# Shaping an antibody around a zinc ribbon

A tyrosine sits between a proline and a cysteine on a loop of our target, a zinc ribbon domain-containing protein from Eubacterium. Both chains of an antibody Fv meet at that loop, and here we compare a series of their variants. All structures and binding effects are inferred by computation, not observed.

Target: MRDAKNNIETGFSARAKTYFKKGSLFSKDKTFDGELKSLRRVVRKNAEDSESRKHYSYHTFVIKKGSREMTYVFKGHPEMDFTQYFKKGELVRHHAGYEIPEKYDKTEDDEILCIICGEFSPVDKNQCPYCGGVLLK

Starting design: VH: EVQLVQSGAEVKKPGSSVKVSCKASGGTSSNALVSWVRQAPGQGLEWMGGIGLVSGIANYAQKFQGRVTITADESTSTAYMELSSLRSEDTAVYYCAREQVSDGIPVISWGQGTLVTVSS VL: NFMLTQPHSVSESPGKTVTISCTRSSGSIRRYYVYWYQQRPGSAPTTVIYRADYLASGVPDRFSGSIDSSSNSASLTISGLKTEDEADYYCQSRDVSLFAWVFGGGTKLTVL

Computed backbone of the complex, before any changes:
């Protein structure tokens, strides 16, 4: 059974309680649940990093929290593309300190997106093979 | 910038065990992967295993399965590698390497190395 | 399970360009990222390239990395070669199924 064999949880992962901080009293960035209003991907040079002149991908997540919209930008290597992993309008959890949100419904996914490093991991792993982070599944 | 400081050199007899520490200072205490890599005299780099500091999940190279134990103490930002049943061919410099994601890019830092000499 | 194959040694004159290859025996080299490490005699390795072509902090931009999918290889290129570049260079990639790091055999760069 794929879900039992791969330890994919229905809904948001319980592992987040143990491994991911919620916002602190001194931080405005708090963990919350919201609607993914949009995800936009741009690949461009980082002009502020003139030494490398490398291209980066920028994924901009707009998450609706009640009547407010919250915006988060993940910077990664230029071949990263999360746009097919997410659906507009889906329930997501923003985790304090991380730009990539967790999807609520992961039960049909072929891979799990690591919210820490932005790499896709096989669904049968409990740990990201690239950064060692806990996979929220 | 993370700095990794390893425990000092050790001289061991065959059949004994050694435990090497790797303490991180600077950087963040967030999620990181610590790998252990050894280098015998005149030889290349050989991966032994690694541990996710927050997950506590260790993975080992097949060659060392059953002889190596990798652990971590998140509260002190320290990882440990213990190698048992030492043989003369285990004489090597043992490095820790810490991988931590910064701006979506994993940054890898290396410890200074720990010489372990196994001789009778 | 795969191997990374590097030449045992390369040499070139100061000011010239050298390229060190790293060939993966199975599985896509592009999919599983390549890192490059420099190790001077008696010293710990230092990271020079992350994820095929991202330079580490403090590494001169005369160092560059690339991937050739048709030969399933990665390359480290050093232009404007300096005597301080003389070192051993290792490539490394991941076996995600075994959660393992795999190193190439290393390449000794001599600057004559």
């Amino acid at each position: 059974m794929r879900d039992a064999k791969n330890n994919i949880e229905t809904g948001f992962s319980a592992r987040a309680k143990t491994y991911f901080k919620k916002g602190s009293l001194f931080s405005k960035d708090k963990t919350f649940d919201g609607e993914l209003k949009s995800l936009r991907r741009v690949v461009r040079k980082n002009a502020e990093d003139s030494e490398s002149r490398k291209h980066y991908s920028y994924h901009t997540f707009v998450i609706k929290k009640g009547s407010r919209e919250m915006t988060y930008v993940f910077k990664g290597h230029p071949e990263m593309d999360f746009t097919q992993y997410f659906k507009k309008g889906e329930l997501v959890r923003h985790h304090a300190g991380y730009e990539i949100p967790e999807k609520y419904d992961k039960t049909e996914d072929d891979e799990i997106l690591c919210i820490i490093c932005g790499e896709f991991s096989p669904v049968d792993k409990n740990q990201c093979p690239y950064c060692g982070g806990v996979l929220l599944k | 910038e993370v700095q990794l400081v390893q425990s000092g050199a050790e001289v061991k007899k065959p059949g004994s065990s050694v435990k090497v520490s790797c303490k991180a200072s600077g950087g963040t205490s967030s999620n990181a992967l610590v790998s252990w890599v050894r280098q015998a005299p005149g030889q290349g780099l050989e991966w032994m295993g690694g541990i996710g500091l927050v997950s506590g999940i260790a993975n080992y190279a097949q060659k060392f399965q059953g002889r190596v134990t990798i652990t971590a103490d998140e509260s002190t930002s320290t990882a440990y590698m213990e190698l048992s049943s030492l043989r003369s061919e285990d004489t090597a410099v043992y490095y820790c390497a810490r991988e931590q994601v910064s701006d979506g890019i994993p940054v890898i830092s290396w410890g200074q190395g720990t010489l372990v000499t196994v001789s009778s | 399970n795969f191997m990374l194959t590097q030449p045992h040694s390369v040499s070139e004159s100061p000011g010239k360009t050298v390229t060190i290859s790293c060939t993966r025996s199975s599985g896509s080299i592009r999919r599983y990222y390549v890192y490059w490490y420099q190790q001077r005699p008696g010293s710990a390795p230092t990271t020079v390239i992350y994820r095929a072509d991202y330079l580490a902090s403090g590494v001169p931009d005369r160092f560059s990395g690339s991937i050739d999918s048709s030969s399933n290889s990665a390359s480290l290129t050093i232009s404007g070669l300096k005597t301080e570049d003389e070192a051993d260079y290792y490539c490394q990639s991941r076996d995600v199924s075994l959660f393992a790091w795999v190193f190439g055999g290393g390449t000794k760069l001599t600057v004559l």

Antibody residues carry H: or L: for the heavy or light chain, while target residues have no prefix. Numbering is sequential along each chain. Every round builds on the best design so far and is compared with it.

## The heavy chain's first two loops

Round 1 puts threonine in place of H:Ser55, which hydrogen-bonds to Gln127. The swap is predicted to stabilize the complex and is kept. Threonine retains the bond and also rests against Gln127, probably helped by its extra methyl group. Elsewhere, H:Ala32 gains a backbone hydrogen bond with Cys131 and H:Asp103 a salt bridge with Lys75, while H:Ile105 leaves Tyr56.

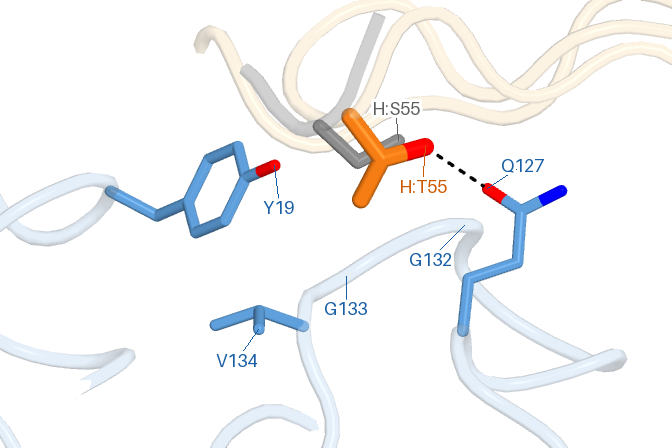
Threonine (orange) in place of H:Ser55 (gray), with target residues including Gln127 and Val134 in blue. These views use one predicted model apiece and draw its polar contacts as dashes; the text counts only contacts that most of the models share.

Round 2 tries glutamine in place of H:Asn31, which lies against Ile116. This is predicted to destabilize the complex. Glutamine reaches the backbones of Tyr19 and Val134, but H:Ala32 loses its bond, and H:Thr55 and H:Ile57 lose contacts with Gln127. The new hydrogen bonds may pull the neighboring loops out of position.

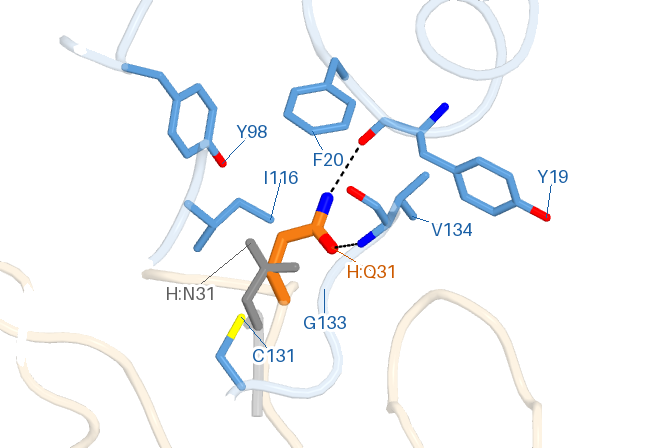
Glutamine in place of H:Asn31, beside Tyr19, Ile116 and Val134.

Round 3 combines glutamine in place of H:Ser30, which grazes Lys21, with leucine in place of H:Ala32, the backbone partner of Cys131. The prediction is a less stable complex. Glutamine bonds to Tyr98, but the Cys131 bond disappears and the same Gln127 contacts go. Either swap could be responsible.

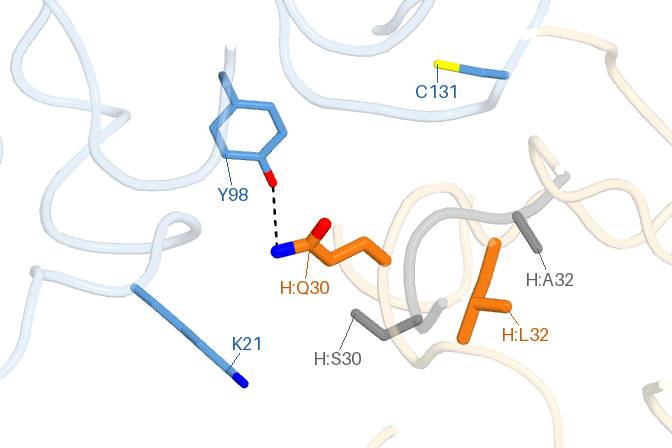
Glutamine in place of H:Ser30 and leucine in place of H:Ala32, with Lys21, Tyr98 and Cys131.

With alanine in place of H:Val54, which leans on Tyr19, round 4 leaves predicted stability about the same. Alanine only brushes Tyr19 and Gly132. H:Ala32 loses its bond while H:Asn31 gains one to Tyr98, perhaps compensating. Ties are not carried forward, so valine stays.

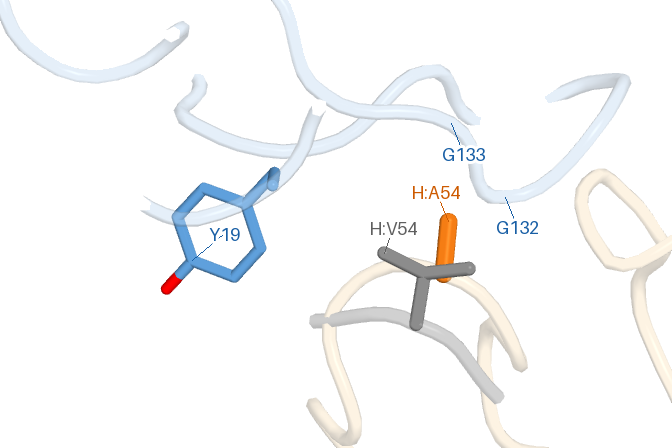
Alanine in place of H:Val54, near Tyr19 and Gly132.

## The light chain's rim

Round 5 places leucine in place of L:Arg51, which touches His77 and forms a salt bridge with Glu79. Modelled stability hardly moves. Leucine keeps the His77 contact, suggesting that this salt bridge is dispensable.

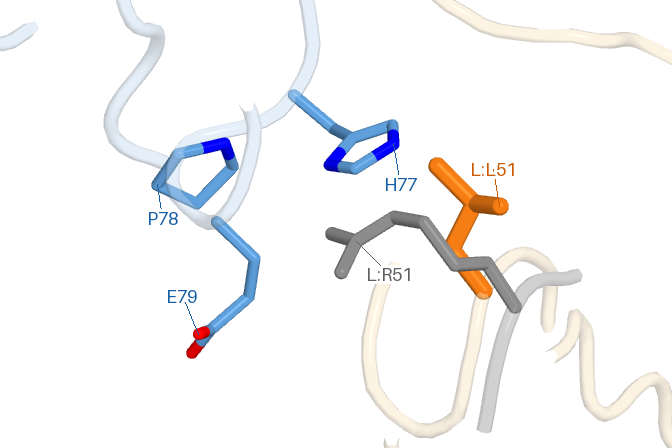
Leucine in place of L:Arg51, beside His77 and Glu79.

In round 6, asparagine goes in place of L:Arg30, which only just reaches Glu79. The complex is predicted to be about as stable as before. Asparagine finds no lasting partner, but there was probably little to lose.

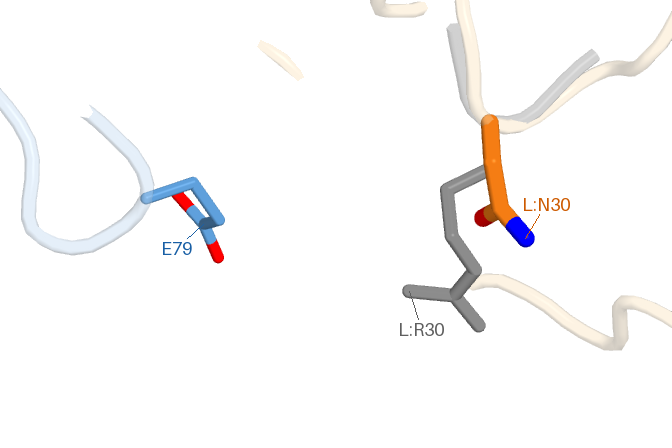
Asparagine in place of L:Arg30, with Glu79.

Round 7 tests tyrosine in place of L:Phe99, whose ring covers Gln127 and Pro129. No real change in stability is predicted. Tyrosine adds contact with Lys125 and a hydrogen bond to the Gln127 backbone, gains possibly offset by the loss of the H:Ala32 bond.

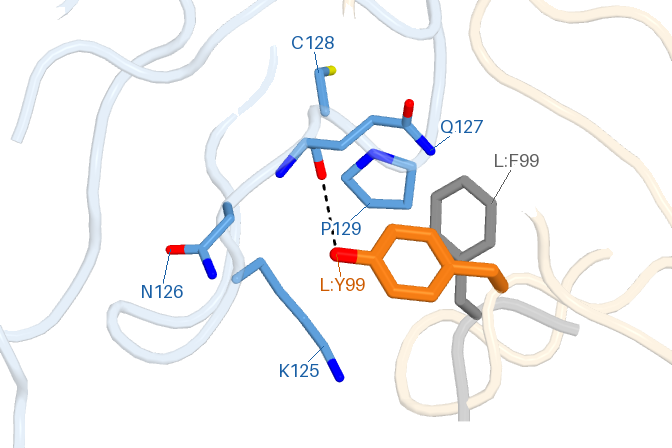
Tyrosine in place of L:Phe99, alongside Lys125, Gln127 and Pro129.

## Around the Tyr130 loop

Round 8 introduces alanine in place of H:Glu99, which skims Tyr130. This swap is predicted to stabilize the complex, and it joins H:Thr55 in the best design so far. Alanine itself scarcely meets Tyr130 and Cys131, although H:Asn31 now bonds to Tyr98 and L:Tyr33 to Glu119. The likely benefit is removing a charge that had to shed water without gaining a good partner.

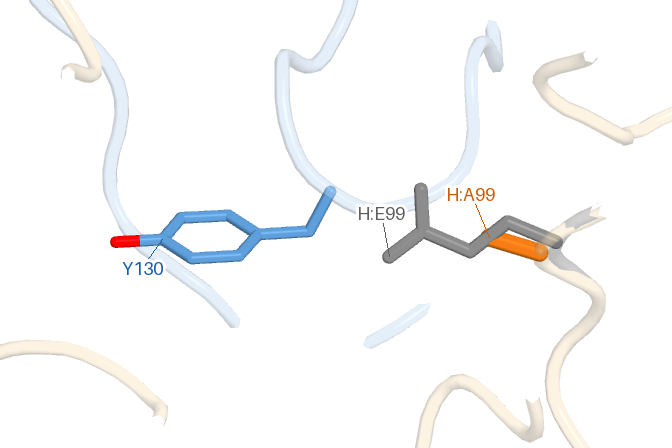
Alanine in place of H:Glu99, next to Tyr130.

Round 9 pairs serine in place of H:Ala32, bonded to Cys131, with histidine in place of H:Ile57, which rests on Asn126 and Gln127 and bonds to the latter through its backbone. Together they are predicted to destabilize the complex. Both backbone bonds survive, but isoleucine's packing is gone. That loss is a plausible cause, though serine's effect cannot be separated out.

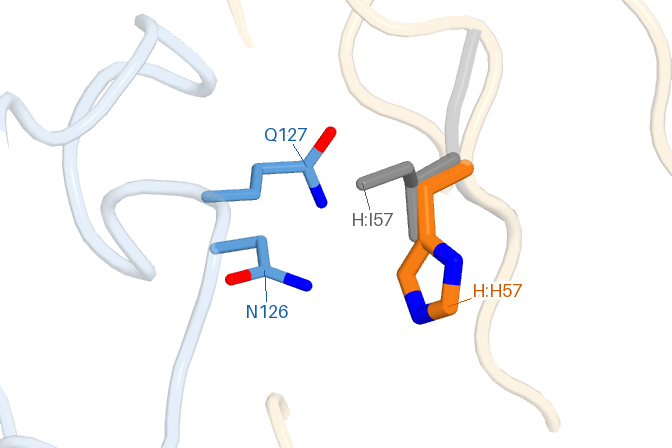
Histidine in place of H:Ile57, with Asn126 and Gln127.

L:Arg94 lies against Tyr130 and hydrogen-bonds to the backbones of Pro129 and Tyr130. Round 10 puts valine in its place, and predicted stability holds level. Valine nestles against both residues, so nonpolar contact may make up for the missing bonds.

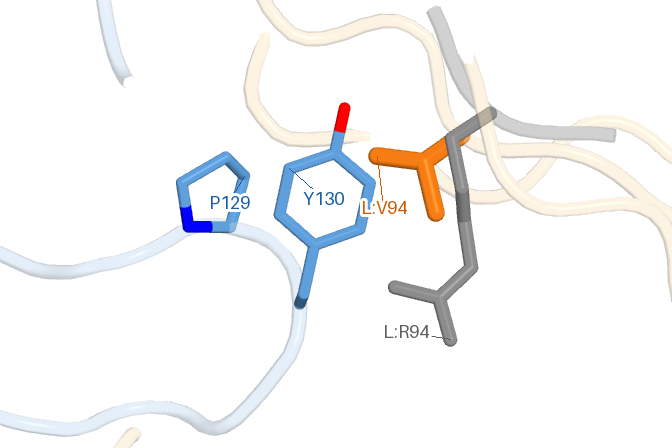
Valine in place of L:Arg94, beside Pro129 and Tyr130.

Round 11 tries proline in place of the same loop-bonding L:Arg94. It is predicted neither to stabilize nor to destabilize the complex. Proline keeps just the Tyr130 contact, which suggests that arginine's hydrogen bonds bring little net benefit.

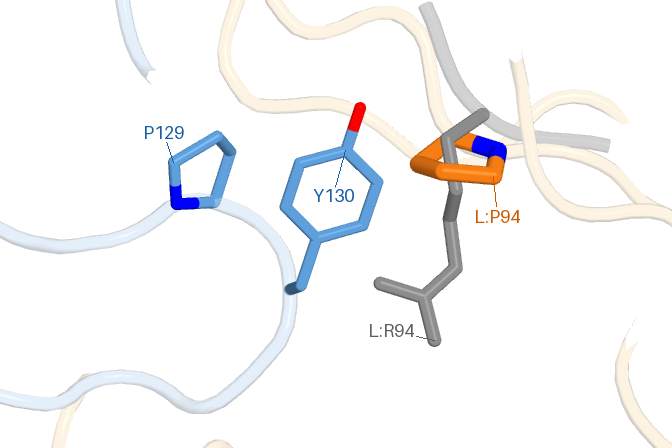
Proline in place of L:Arg94, beside Pro129 and Tyr130.

## The flanks at Ile116 and His77

Round 12 brings histidine in place of H:Asn31, which now bonds to Tyr98 as well as touching Ile116. Computed stability is essentially unchanged. Histidine keeps both interactions and spreads onto Phe20, Gly133 and Val134. The contacts do not explain why this earns nothing.

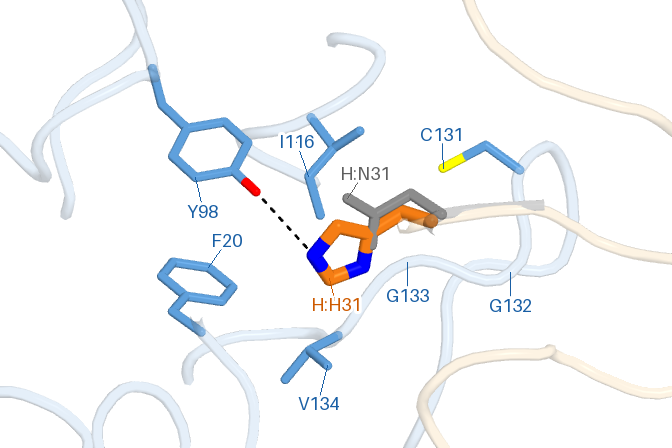
Histidine in place of H:Asn31, among Phe20, Tyr98, Ile116 and Val134.

Round 13 puts arginine in place of both H:Thr55 and L:Tyr54. The threonine engages Gln127 and Val134, while the tyrosine lies across Lys54, His77 and Pro78 and bonds to the His55 backbone. The pair is predicted to destabilize the complex greatly. No reliable binding arrangement emerges, so the new contacts are unknown. Crowding near Gln127 and charge repulsion from Lys54 are both possible, but neither swap is tested alone.

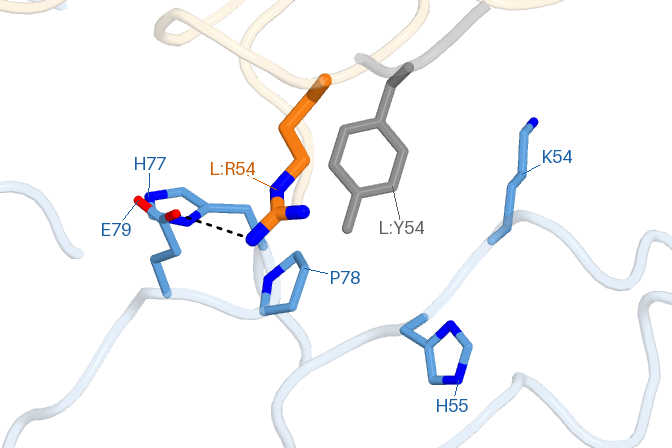
Arginine in place of L:Tyr54, with Lys54, His55, His77 and Pro78.

## From the central loop to the edges

Round 14 combines leucine in place of H:Pro106 with glycine in place of L:Tyr33. Both old residues touch Tyr130, and the tyrosine also contacts and hydrogen-bonds to Glu119. The pair is predicted to stabilize the complex, and both swaps are carried forward.

Leucine spans Tyr130 and Cys131, whereas glycine makes no lasting contact. H:Leu33 also settles against Cys131 and H:Ile105 against His77, though L:Arg51 loses its bridge to Glu79. Removing the bulky ring may give leucine room to fit the loop, but the credit belongs to the pair.

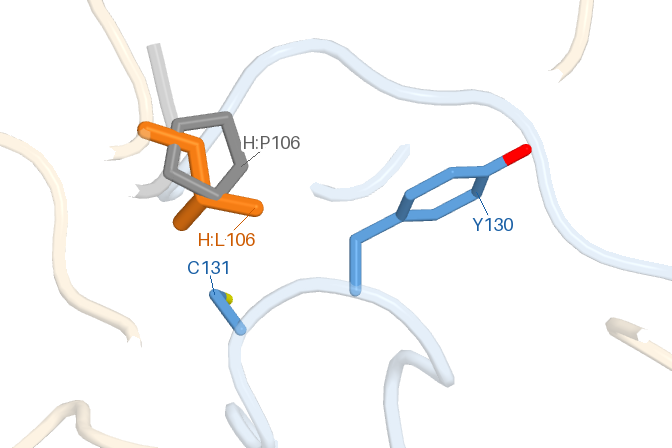
Leucine in place of H:Pro106, next to Tyr130 and Cys131.

Round 15 tests tyrosine in place of L:Arg30, which by now lies against Glu79 and forms a salt bridge with it. Predicted stability stays much the same. Tyrosine preserves the contact without the charge, another hint that pairing with Glu79 matters little.

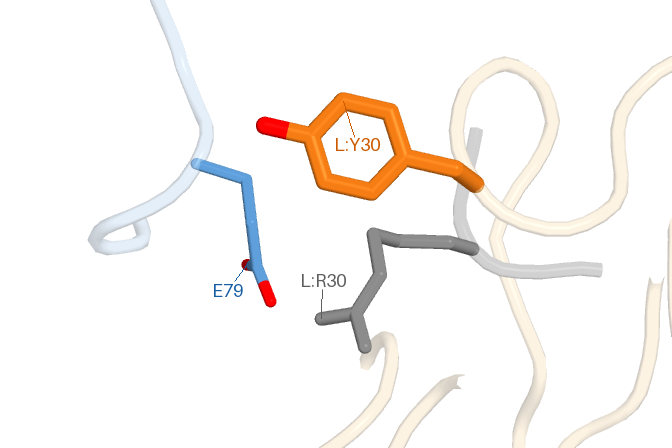
Tyrosine in place of L:Arg30, with Glu79.

In round 16, phenylalanine stands in place of H:Asn31, the partner of Tyr98 and Ile116. The modelled complex is about equally stable. The ring covers Phe20, Ile116, Gly133 and Val134 but gives up the Tyr98 bond, apparently an even trade.

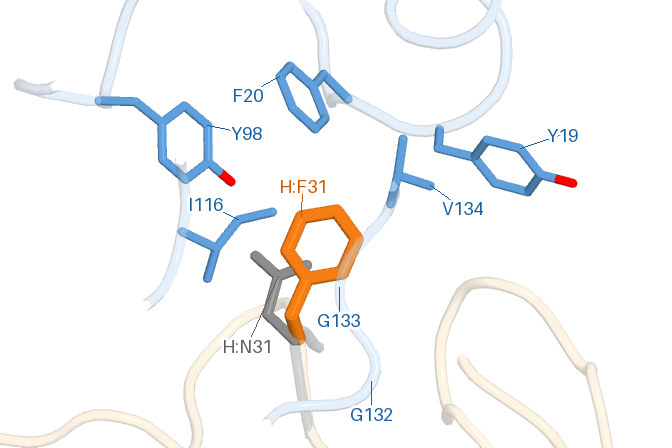
Phenylalanine in place of H:Asn31, among Phe20, Tyr98, Ile116 and Val134.

Round 17 joins histidine in place of H:Asn31, at Tyr98 and Ile116, with valine in place of L:Arg94, at Pro129 and Tyr130. The predicted effect on stability is negligible. Histidine touches Ile116 and Gly133, valine touches Tyr130, and L:Tyr54 trades several contacts for a bond to Tyr56. Both swapped positions seem tolerant, as they do singly.

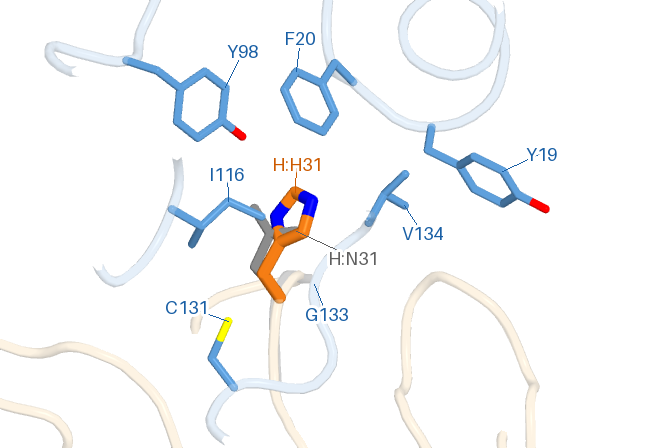
Histidine in place of H:Asn31, near Tyr98, Ile116 and Gly133.

## The whole interface

The best design overall comes from round 14. It carries H:Thr55, H:Ala99, H:Leu106 and L:Gly33, and its confidently modelled complex is predicted to be far more stable than the starting one.

Final design: VH: EVQLVQSGAEVKKPGSSVKVSCKASGGTSSNALVSWVRQAPGQGLEWMGGIGLVTGIANYAQKFQGRVTITADESTSTAYMELSSLRSEDTAVYYCARAQVSDGILVISWGQGTLVTVSS VL: NFMLTQPHSVSESPGKTVTISCTRSSGSIRRYGVYWYQQRPGSAPTTVIYRADYLASGVPDRFSGSIDSSSNSASLTISGLKTEDEADYYCQSRDVSLFAWVFGGGTKLTVL

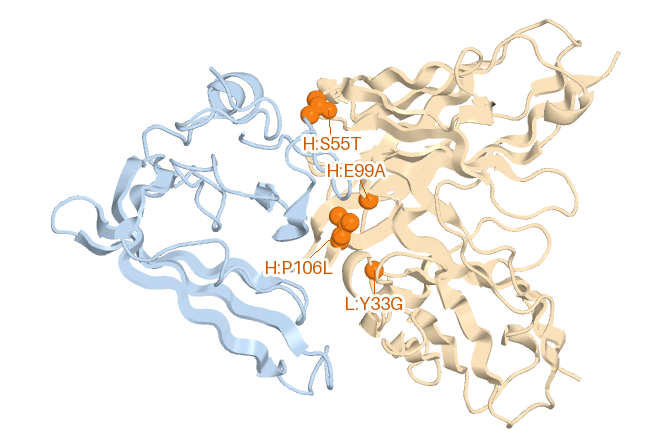
The final complex, with the target pale blue, the antibody pale orange and side chains that differ from the start as orange spheres.

The predictions favor a close, largely nonpolar fit around the target's loop from Gln127 to Gly132. That means threonine at H:55 to both bond and pack with Gln127, a small uncharged residue at H:99, and leucine at H:106 paired with glycine at L:33. H:Ala32 and H:Leu33 bond to the Cys131 backbone, while H:Ile57, L:Val96 and an aromatic ring at L:99 cover more of the loop. On the flank, L:Tyr54 lies over His77 and Pro78.

There is more freedom at H:54, L:30, L:51 and L:94, and H:31 accepts asparagine, histidine or phenylalanine, though glutamine fares worse. The predictions disfavor glutamate at H:99, arginines together at H:55 and L:54, and swaps that loosen the heavy chain's hold on Gln127, even when they add hydrogen bonds elsewhere.